The nanobody covered a broad, mostly helical surface of a DNA alkylation repair protein, where exposed aromatic side chains lay among acidic and basic ones. All structures and outcomes described here were computed, and none was measured experimentally.

Target sequence: MNYQDIINKLESLSNPKNIKGMARFGITPKSKILGISIYNLRKIAKEIKKSSSVKTSEDLHAIAKKLWSSNIHEARILASFIEDPTKVTEKQLDQWVKDFDSWDIVDLVSELIAHTPHVIKKINEWANYEEPARNATQSVAGGEFVKRSAFSLIAELAWWDKKMTDKEFIDFFPLIKKAATDERNYVKKSVNWAIRNIGKRNKNLNKKAIKLSREIQKIDSKSARWTAANALRELTSEKIQTRLK

Starting nanobody sequence: DVQLVESGGGLVQPGGSLRLSCAYSGSLDMINENDWYRQAPGKERELVAGIKIHPVKGADSTNYADSVKGRFTISRDSAKNTVYLQMNSLKPEDTAVYYCNADLNRYSPDDDYWGQGTQVTVSS

Residues were numbered sequentially along each chain, without an antibody numbering scheme. Each variant was made from, and compared with, the best design up to that point, called the parent.

The first variant carried arginine in place of the binder's Asn32, a CDR1 residue that only grazed the target's Trp159 and Trp193. Predicted binding improved greatly, and this variant became the parent. Arg32 formed salt bridges with the target's Glu111 and Glu156 and lay against Trp159 and Trp160. Its length and positive charge probably suited a site where carboxylates bordered aromatic rings.

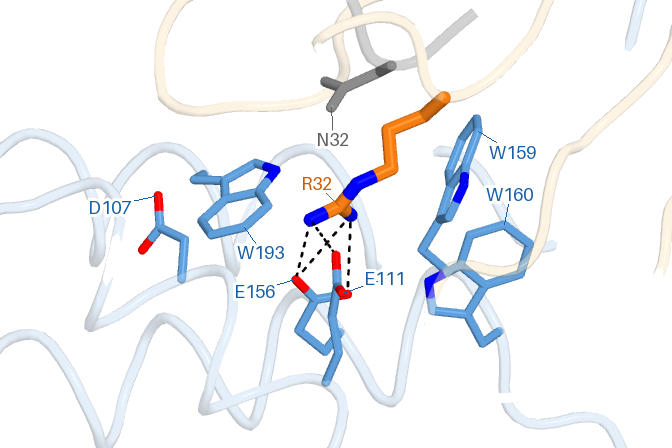
Arginine in place of binder Asn32 near target Glu111, Glu156, Trp159 and Trp160, with the old side chain gray, the new one orange and target residues blue. The close-ups each come from a single predicted structure, whose polar contacts are dashed; the text follows the consensus of the predictions, so the two can differ.

Alanine was then put in place of the binder's Asp111 in CDR3, which had no persistent contact with the target. Computed binding fell sharply, and the parent was kept. The variant could not be placed on the target with confidence. The contacts did not explain this, although the aspartate may have supported the shape of the loop.

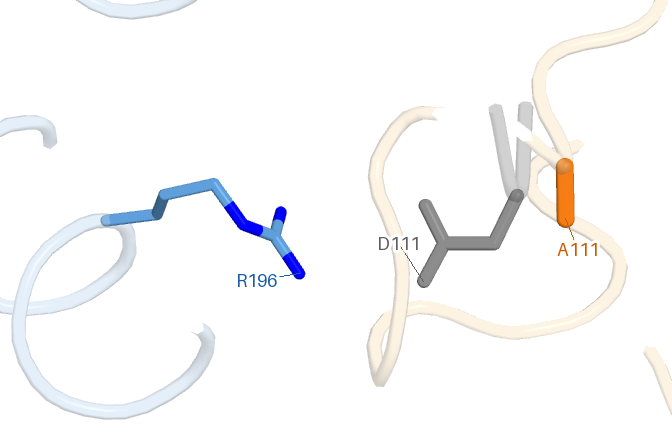
Alanine in place of binder Asp111, with target Arg196.

Another variant combined isoleucine in place of Glu33 (CDR1) with leucine in place of Tyr107 (CDR3). The glutamate had formed a salt bridge with the target's Arg243, and the tyrosine had rested on Trp103 and Lys189. Predicted binding was greatly reduced, and neither mutation was retained. Ile33 touched Trp159, Leu107 kept only Lys189, and the binder's framework Tyr37 lost its hydrogen bond to Arg243. Weaker anchoring at Arg243 was a plausible cause, but the two mutations were not separated.

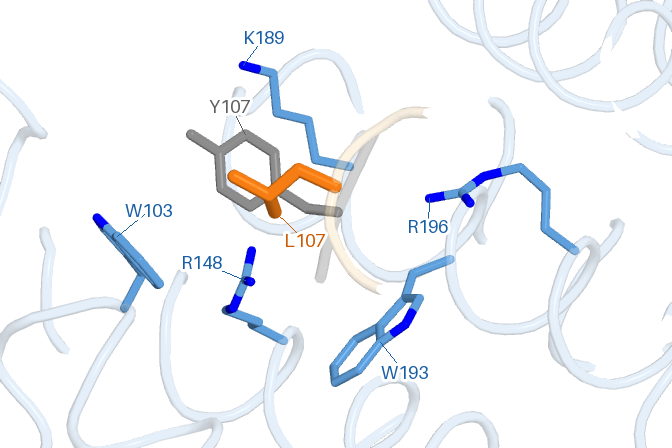
Leucine in place of binder Tyr107, with target Trp103, Lys189 and Trp193.

Two binder prolines were replaced together, with tyrosine in place of Pro55 (CDR2) and phenylalanine in place of Pro109 (CDR3). Pro55 had contacted the target's Arg42, Glu111 and Trp160, while Pro109 had lain against Arg196 and Asn230. Computed binding went up, and both mutations entered the parent. Tyr55 settled against the target's Ile38, Phe81 and Leu108 and made a backbone hydrogen bond to Glu111, whereas Phe109 only brushed Asn230. Covering that hydrophobic patch with a ring seemed the likelier benefit, although neither mutation was tested alone.

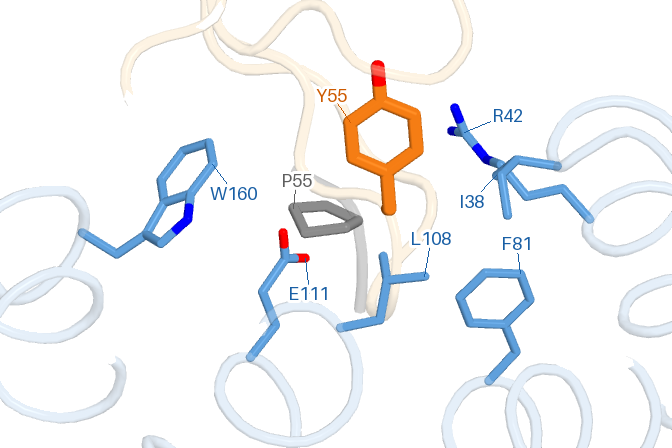
Tyrosine in place of binder Pro55, with target Ile38, Phe81, Leu108 and Glu111.

Tyrosines were next introduced in place of the binder's Asp35 (CDR1) and Asp112 (CDR3), which had formed salt bridges with the target's Arg243 and Lys239, respectively. Predicted binding was reduced, so the parent stood. Tyr35 hydrogen-bonded to Arg243, and Tyr112 hydrogen-bonded to Glu234 and touched Lys239, but the binder's Tyr37 and His54 each lost a hydrogen bond. Neutral rings apparently made poorer partners for this basic region than the pair of carboxylates.

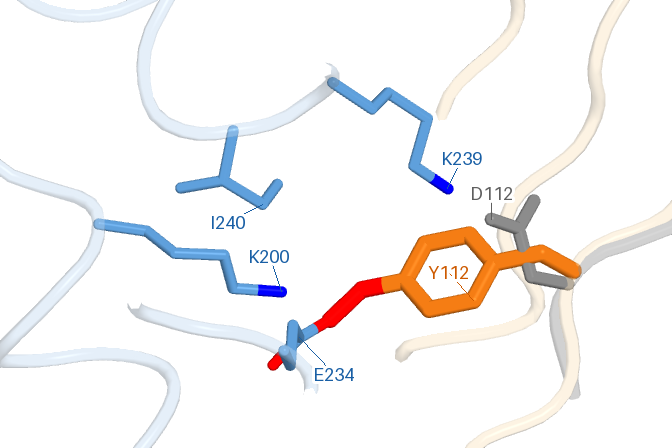
Tyrosine in place of binder Asp112, with target Glu234 and Lys239.

One variant altered all three binding loops, with tyrosine in place of Asp29, tyrosine in place of Ala59 and tryptophan in place of Asn105. Asp29 had hydrogen-bonded to the target backbone at Ile38 and Tyr39, and Ala59 had scarcely reached Arg42. Asn105 had touched Trp159 and hydrogen-bonded to Trp193 and Asn197. Predicted binding improved, and all three were carried forward. Tyr29 nestled among the target's Met22, Phe25, Ile27, Ile38 and Trp103 and hydrogen-bonded to Asp104. Trp105 lay against Trp103 and Trp193, while Tyr59 remained peripheral. Greater burial of nonpolar surface may have helped, but no single mutation could be credited.

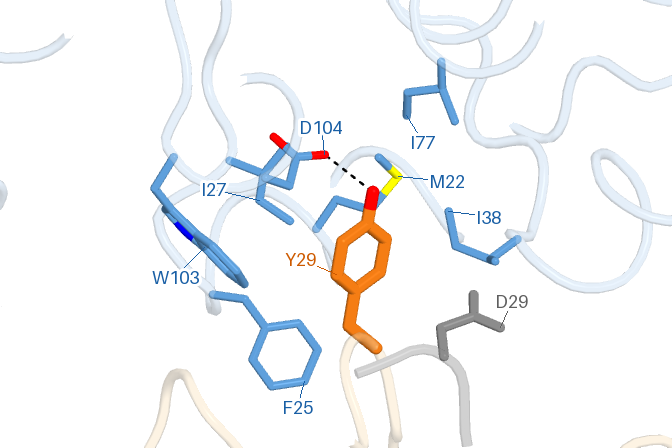
Tyrosine in place of binder Asp29, with target Met22, Phe25, Ile27, Ile38, Trp103 and Asp104.

In CDR3, lysine in place of Asn101 was paired with arginine in place of Asp112. Both original residues had engaged the target's Lys239, through a hydrogen bond and a salt bridge, respectively. Computed binding went down, and the pair was discarded. Lys101 hardly reached Lys239, and Arg112 had no lasting target contact. Positive charges were probably ill suited to facing a lysine, and both variants that removed the Asp112 salt bridge had now fared worse, though each carried a second mutation.

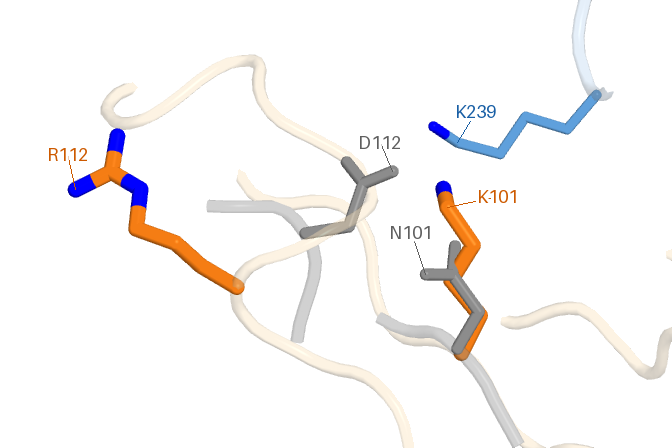
Lysine in place of binder Asn101 and arginine in place of Asp112, with target Lys239.

Asparagine in place of the binder's Tyr29 was tested along with arginine in place of Tyr55. The former tyrosine had occupied the target's pocket around Phe25 and Trp103, and the latter had covered Ile38, Phe81 and Leu108. The result was a large drop in predicted binding, and both tyrosines stayed. Asn29 merely skimmed the target's Tyr39. Arg55 made backbone hydrogen bonds to Arg42 and Glu111 but retained only Leu108 of the hydrophobic patch. Polar side chains likely left nonpolar surface uncovered, though the cost could not be divided between the sites.

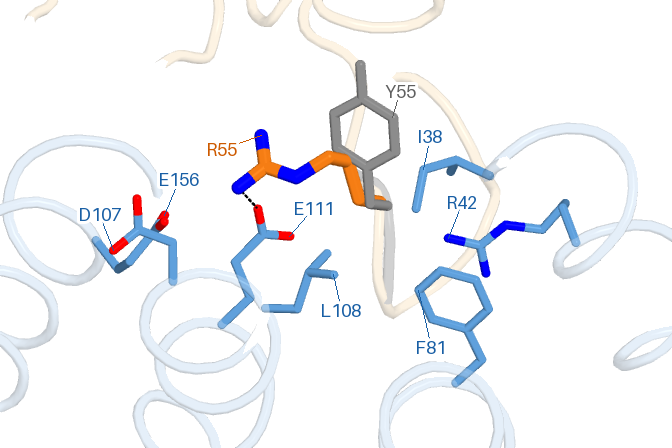
Arginine in place of binder Tyr55, with target Ile38, Arg42, Phe81, Leu108 and Glu111.

Aspartate was tried in place of the binder's Tyr107, which in this parent leaned on the target's Phe25. Predicted binding was essentially unchanged, and the tyrosine was kept. Asp107 contacted Trp103 and Tyr186 and formed a salt bridge with Lys189, perhaps trading one interaction for another of similar worth. This tolerance hinted that the earlier loss with Ile33 and Leu107 arose at position 33, although both the parent and the substitution differed.

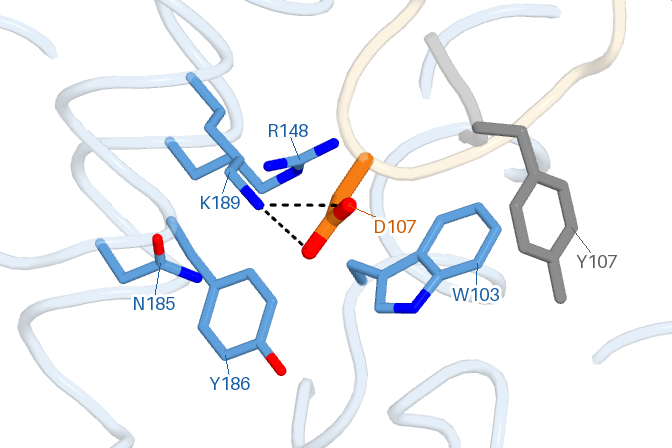
Aspartate in place of binder Tyr107, with the old binder laid onto the new pose beside target Trp103, Tyr186 and Lys189.

The neighboring CDR3 position received tyrosine in place of Arg106, which had only glancing contact with the target's Phe25 and Trp103. Computed binding stayed about level, leaving the parent as it was. Tyr106 packed against both rings, but the binder's Phe109 lost contact with the target's Trp226, which may have offset any gain.

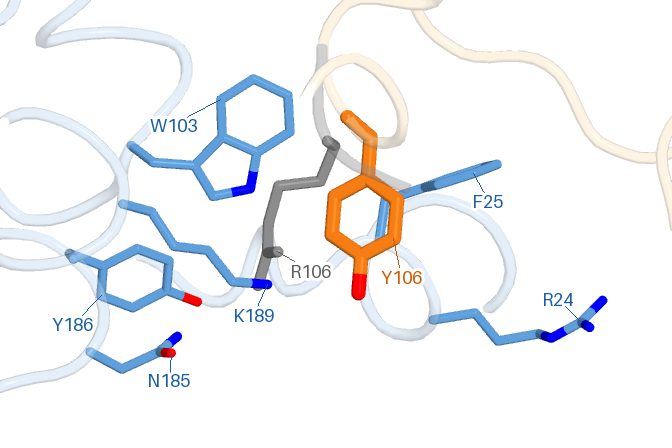
Tyrosine in place of binder Arg106, with target Phe25 and Trp103.

Valine in place of the binder's Tyr29 removed the side chain that had filled the pocket around the target's Phe25 and hydrogen-bonded to Asp104. There was no clear change in predicted binding, and the mutation was not adopted. Val29 made no stable contact, but the binder's Leu28 now touched the target's Asn18 and Gly21, and Trp105 reached Leu108, possibly compensating. Tyr29 thus appeared dispensable despite its extensive contacts. This pointed toward position 55 in the earlier loss with Asn29 and Arg55, although asparagine might have been less tolerated than valine.

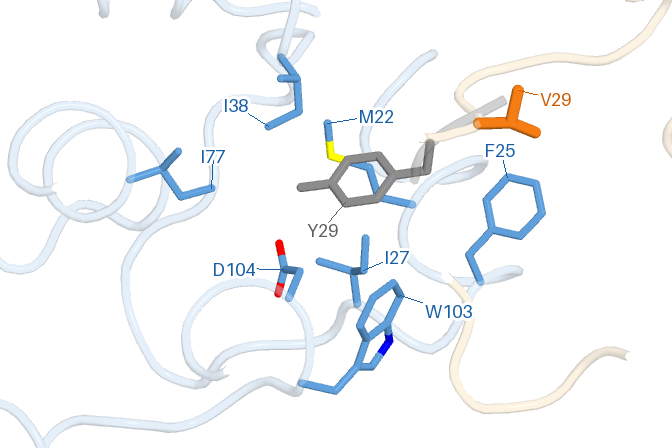
Valine in place of binder Tyr29, with target Met22, Phe25, Ile38, Trp103 and Asp104.

Isoleucine was placed at the binder's Leu28, a CDR1 residue with no regular target contact in the parent. Computed binding went up, and this variant became the new parent. Ile28 also stayed clear of the target, so the contacts offered no explanation. An effect of its branched side chain on loop conformation was conceivable.

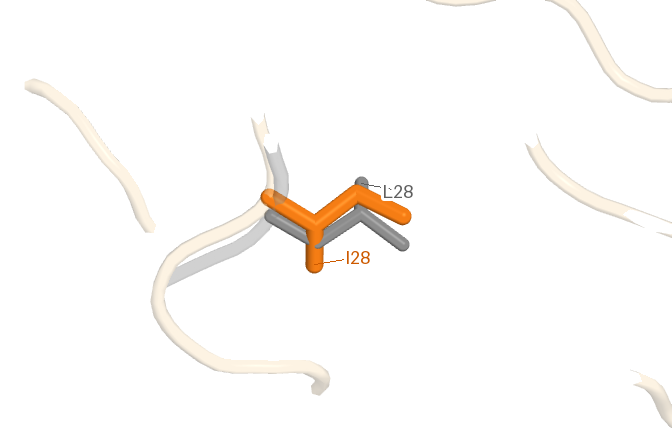
Isoleucine in place of binder Leu28, with no target residue close enough to be drawn.

Tyrosine in place of Arg32, tyrosine in place of Lys52 and lysine in place of His54 were combined across CDR1 and CDR2. In this parent Arg32 lay against the target's Trp159 and Trp193, without its earlier salt bridges, and Lys52 rested on Trp159 and Trp160. His54 touched Trp160 and hydrogen-bonded to Glu111 and His115. Predicted binding was greatly reduced, and the parent was retained. No reliable pose emerged, so new contacts could not be assigned. The three original residues may have formed a close fit around the tryptophans that could not survive their joint replacement.

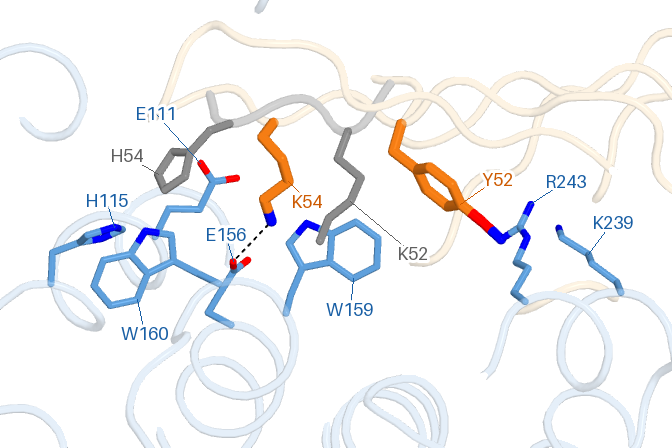
Lysine in place of binder His54 and tyrosine in place of Lys52, with target Glu111, His115, Trp159 and Trp160.

Methionine was substituted in place of the binder's Trp105, whose ring had contacted the target's Trp103, Asp107 and Trp193. Computed binding held roughly steady, and tryptophan remained in the parent. Met105 still touched both target tryptophans, suggesting that a flexible hydrophobic side chain could serve here about as well as an aromatic one.

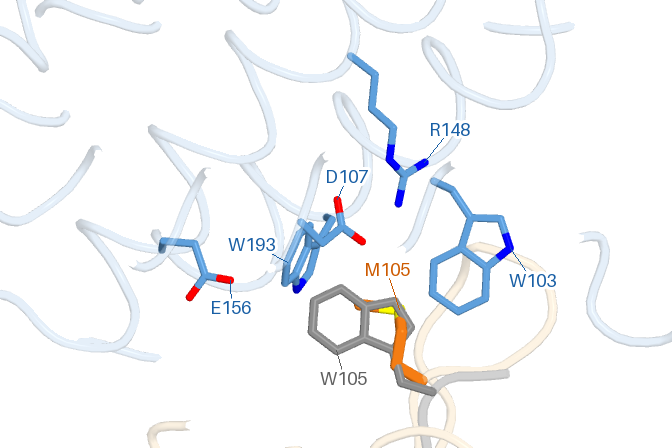
Methionine in place of binder Trp105, with target Trp103, Asp107 and Trp193.

Phenylalanine in place of the binder's Tyr59 removed a hydroxyl from a CDR2 residue that lightly touched the target's Arg42 and Trp160. Predicted binding was about the same, and the parent was kept. Phe59 made equally faint contact with those residues, so the hydroxyl probably contributed little.

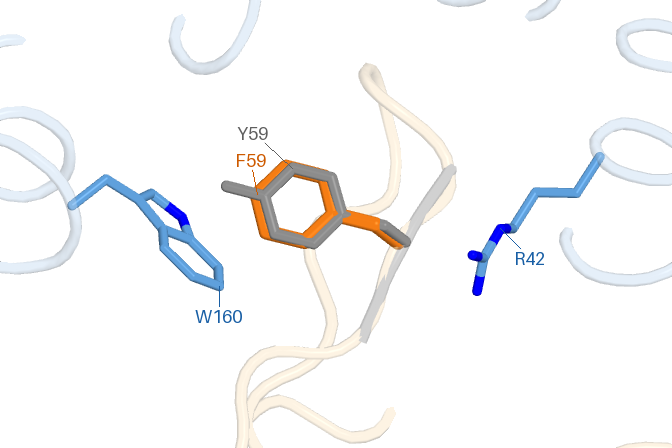
Phenylalanine in place of binder Tyr59, with target Arg42 and Trp160.

The best design overall was the Ile28 variant, which also carried Tyr29, Arg32, Tyr55, Tyr59, Trp105 and Phe109. Its predicted binding was greatly improved over the start, and its interface was modelled with confidence. In this complex Phe109 had come to lie among the target's Lys189, Asn192, Arg196, Trp226 and Asn230.

Final nanobody sequence: DVQLVESGGGLVQPGGSLRLSCAYSGSIYMIRENDWYRQAPGKERELVAGIKIHYVKGYDSTNYADSVKGRFTISRDSAKNTVYLQMNSLKPEDTAVYYCNADLWRYSFDDDYWGQGTQVTVSS

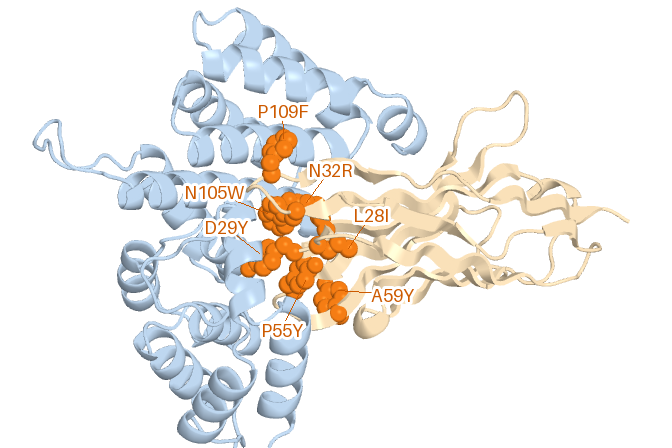
The whole final complex, with the target pale blue, the binder pale orange and side chains that differ from the start as orange spheres.

Against this target, the predictions favored arginine at binder position 32, beside the target's Trp159, the largest gain traced to one mutation. They also favored keeping Lys52 and His54 near Trp160 and Glu111, and an aromatic residue at 55 over Ile38, Phe81 and Leu108. The target's Lys239 and Arg243 were best met by the binder's acidic Glu33, Asp35 and Asp112, with Asn101 and Tyr37 as hydrogen-bonding partners. These latter preferences rested on contacts and combined mutations. Tryptophan or methionine served at binder position 105, while 29, 59, 106 and 107 each tolerated the single substitution tried. Ile28 and Asp111 were favored despite lacking steady target contacts. The predictions argued against removing the acidic partners of the basic region, facing Lys239 with positive charges, putting arginine on the hydrophobic patch, or replacing the residues around Trp159 and Trp160 all at once.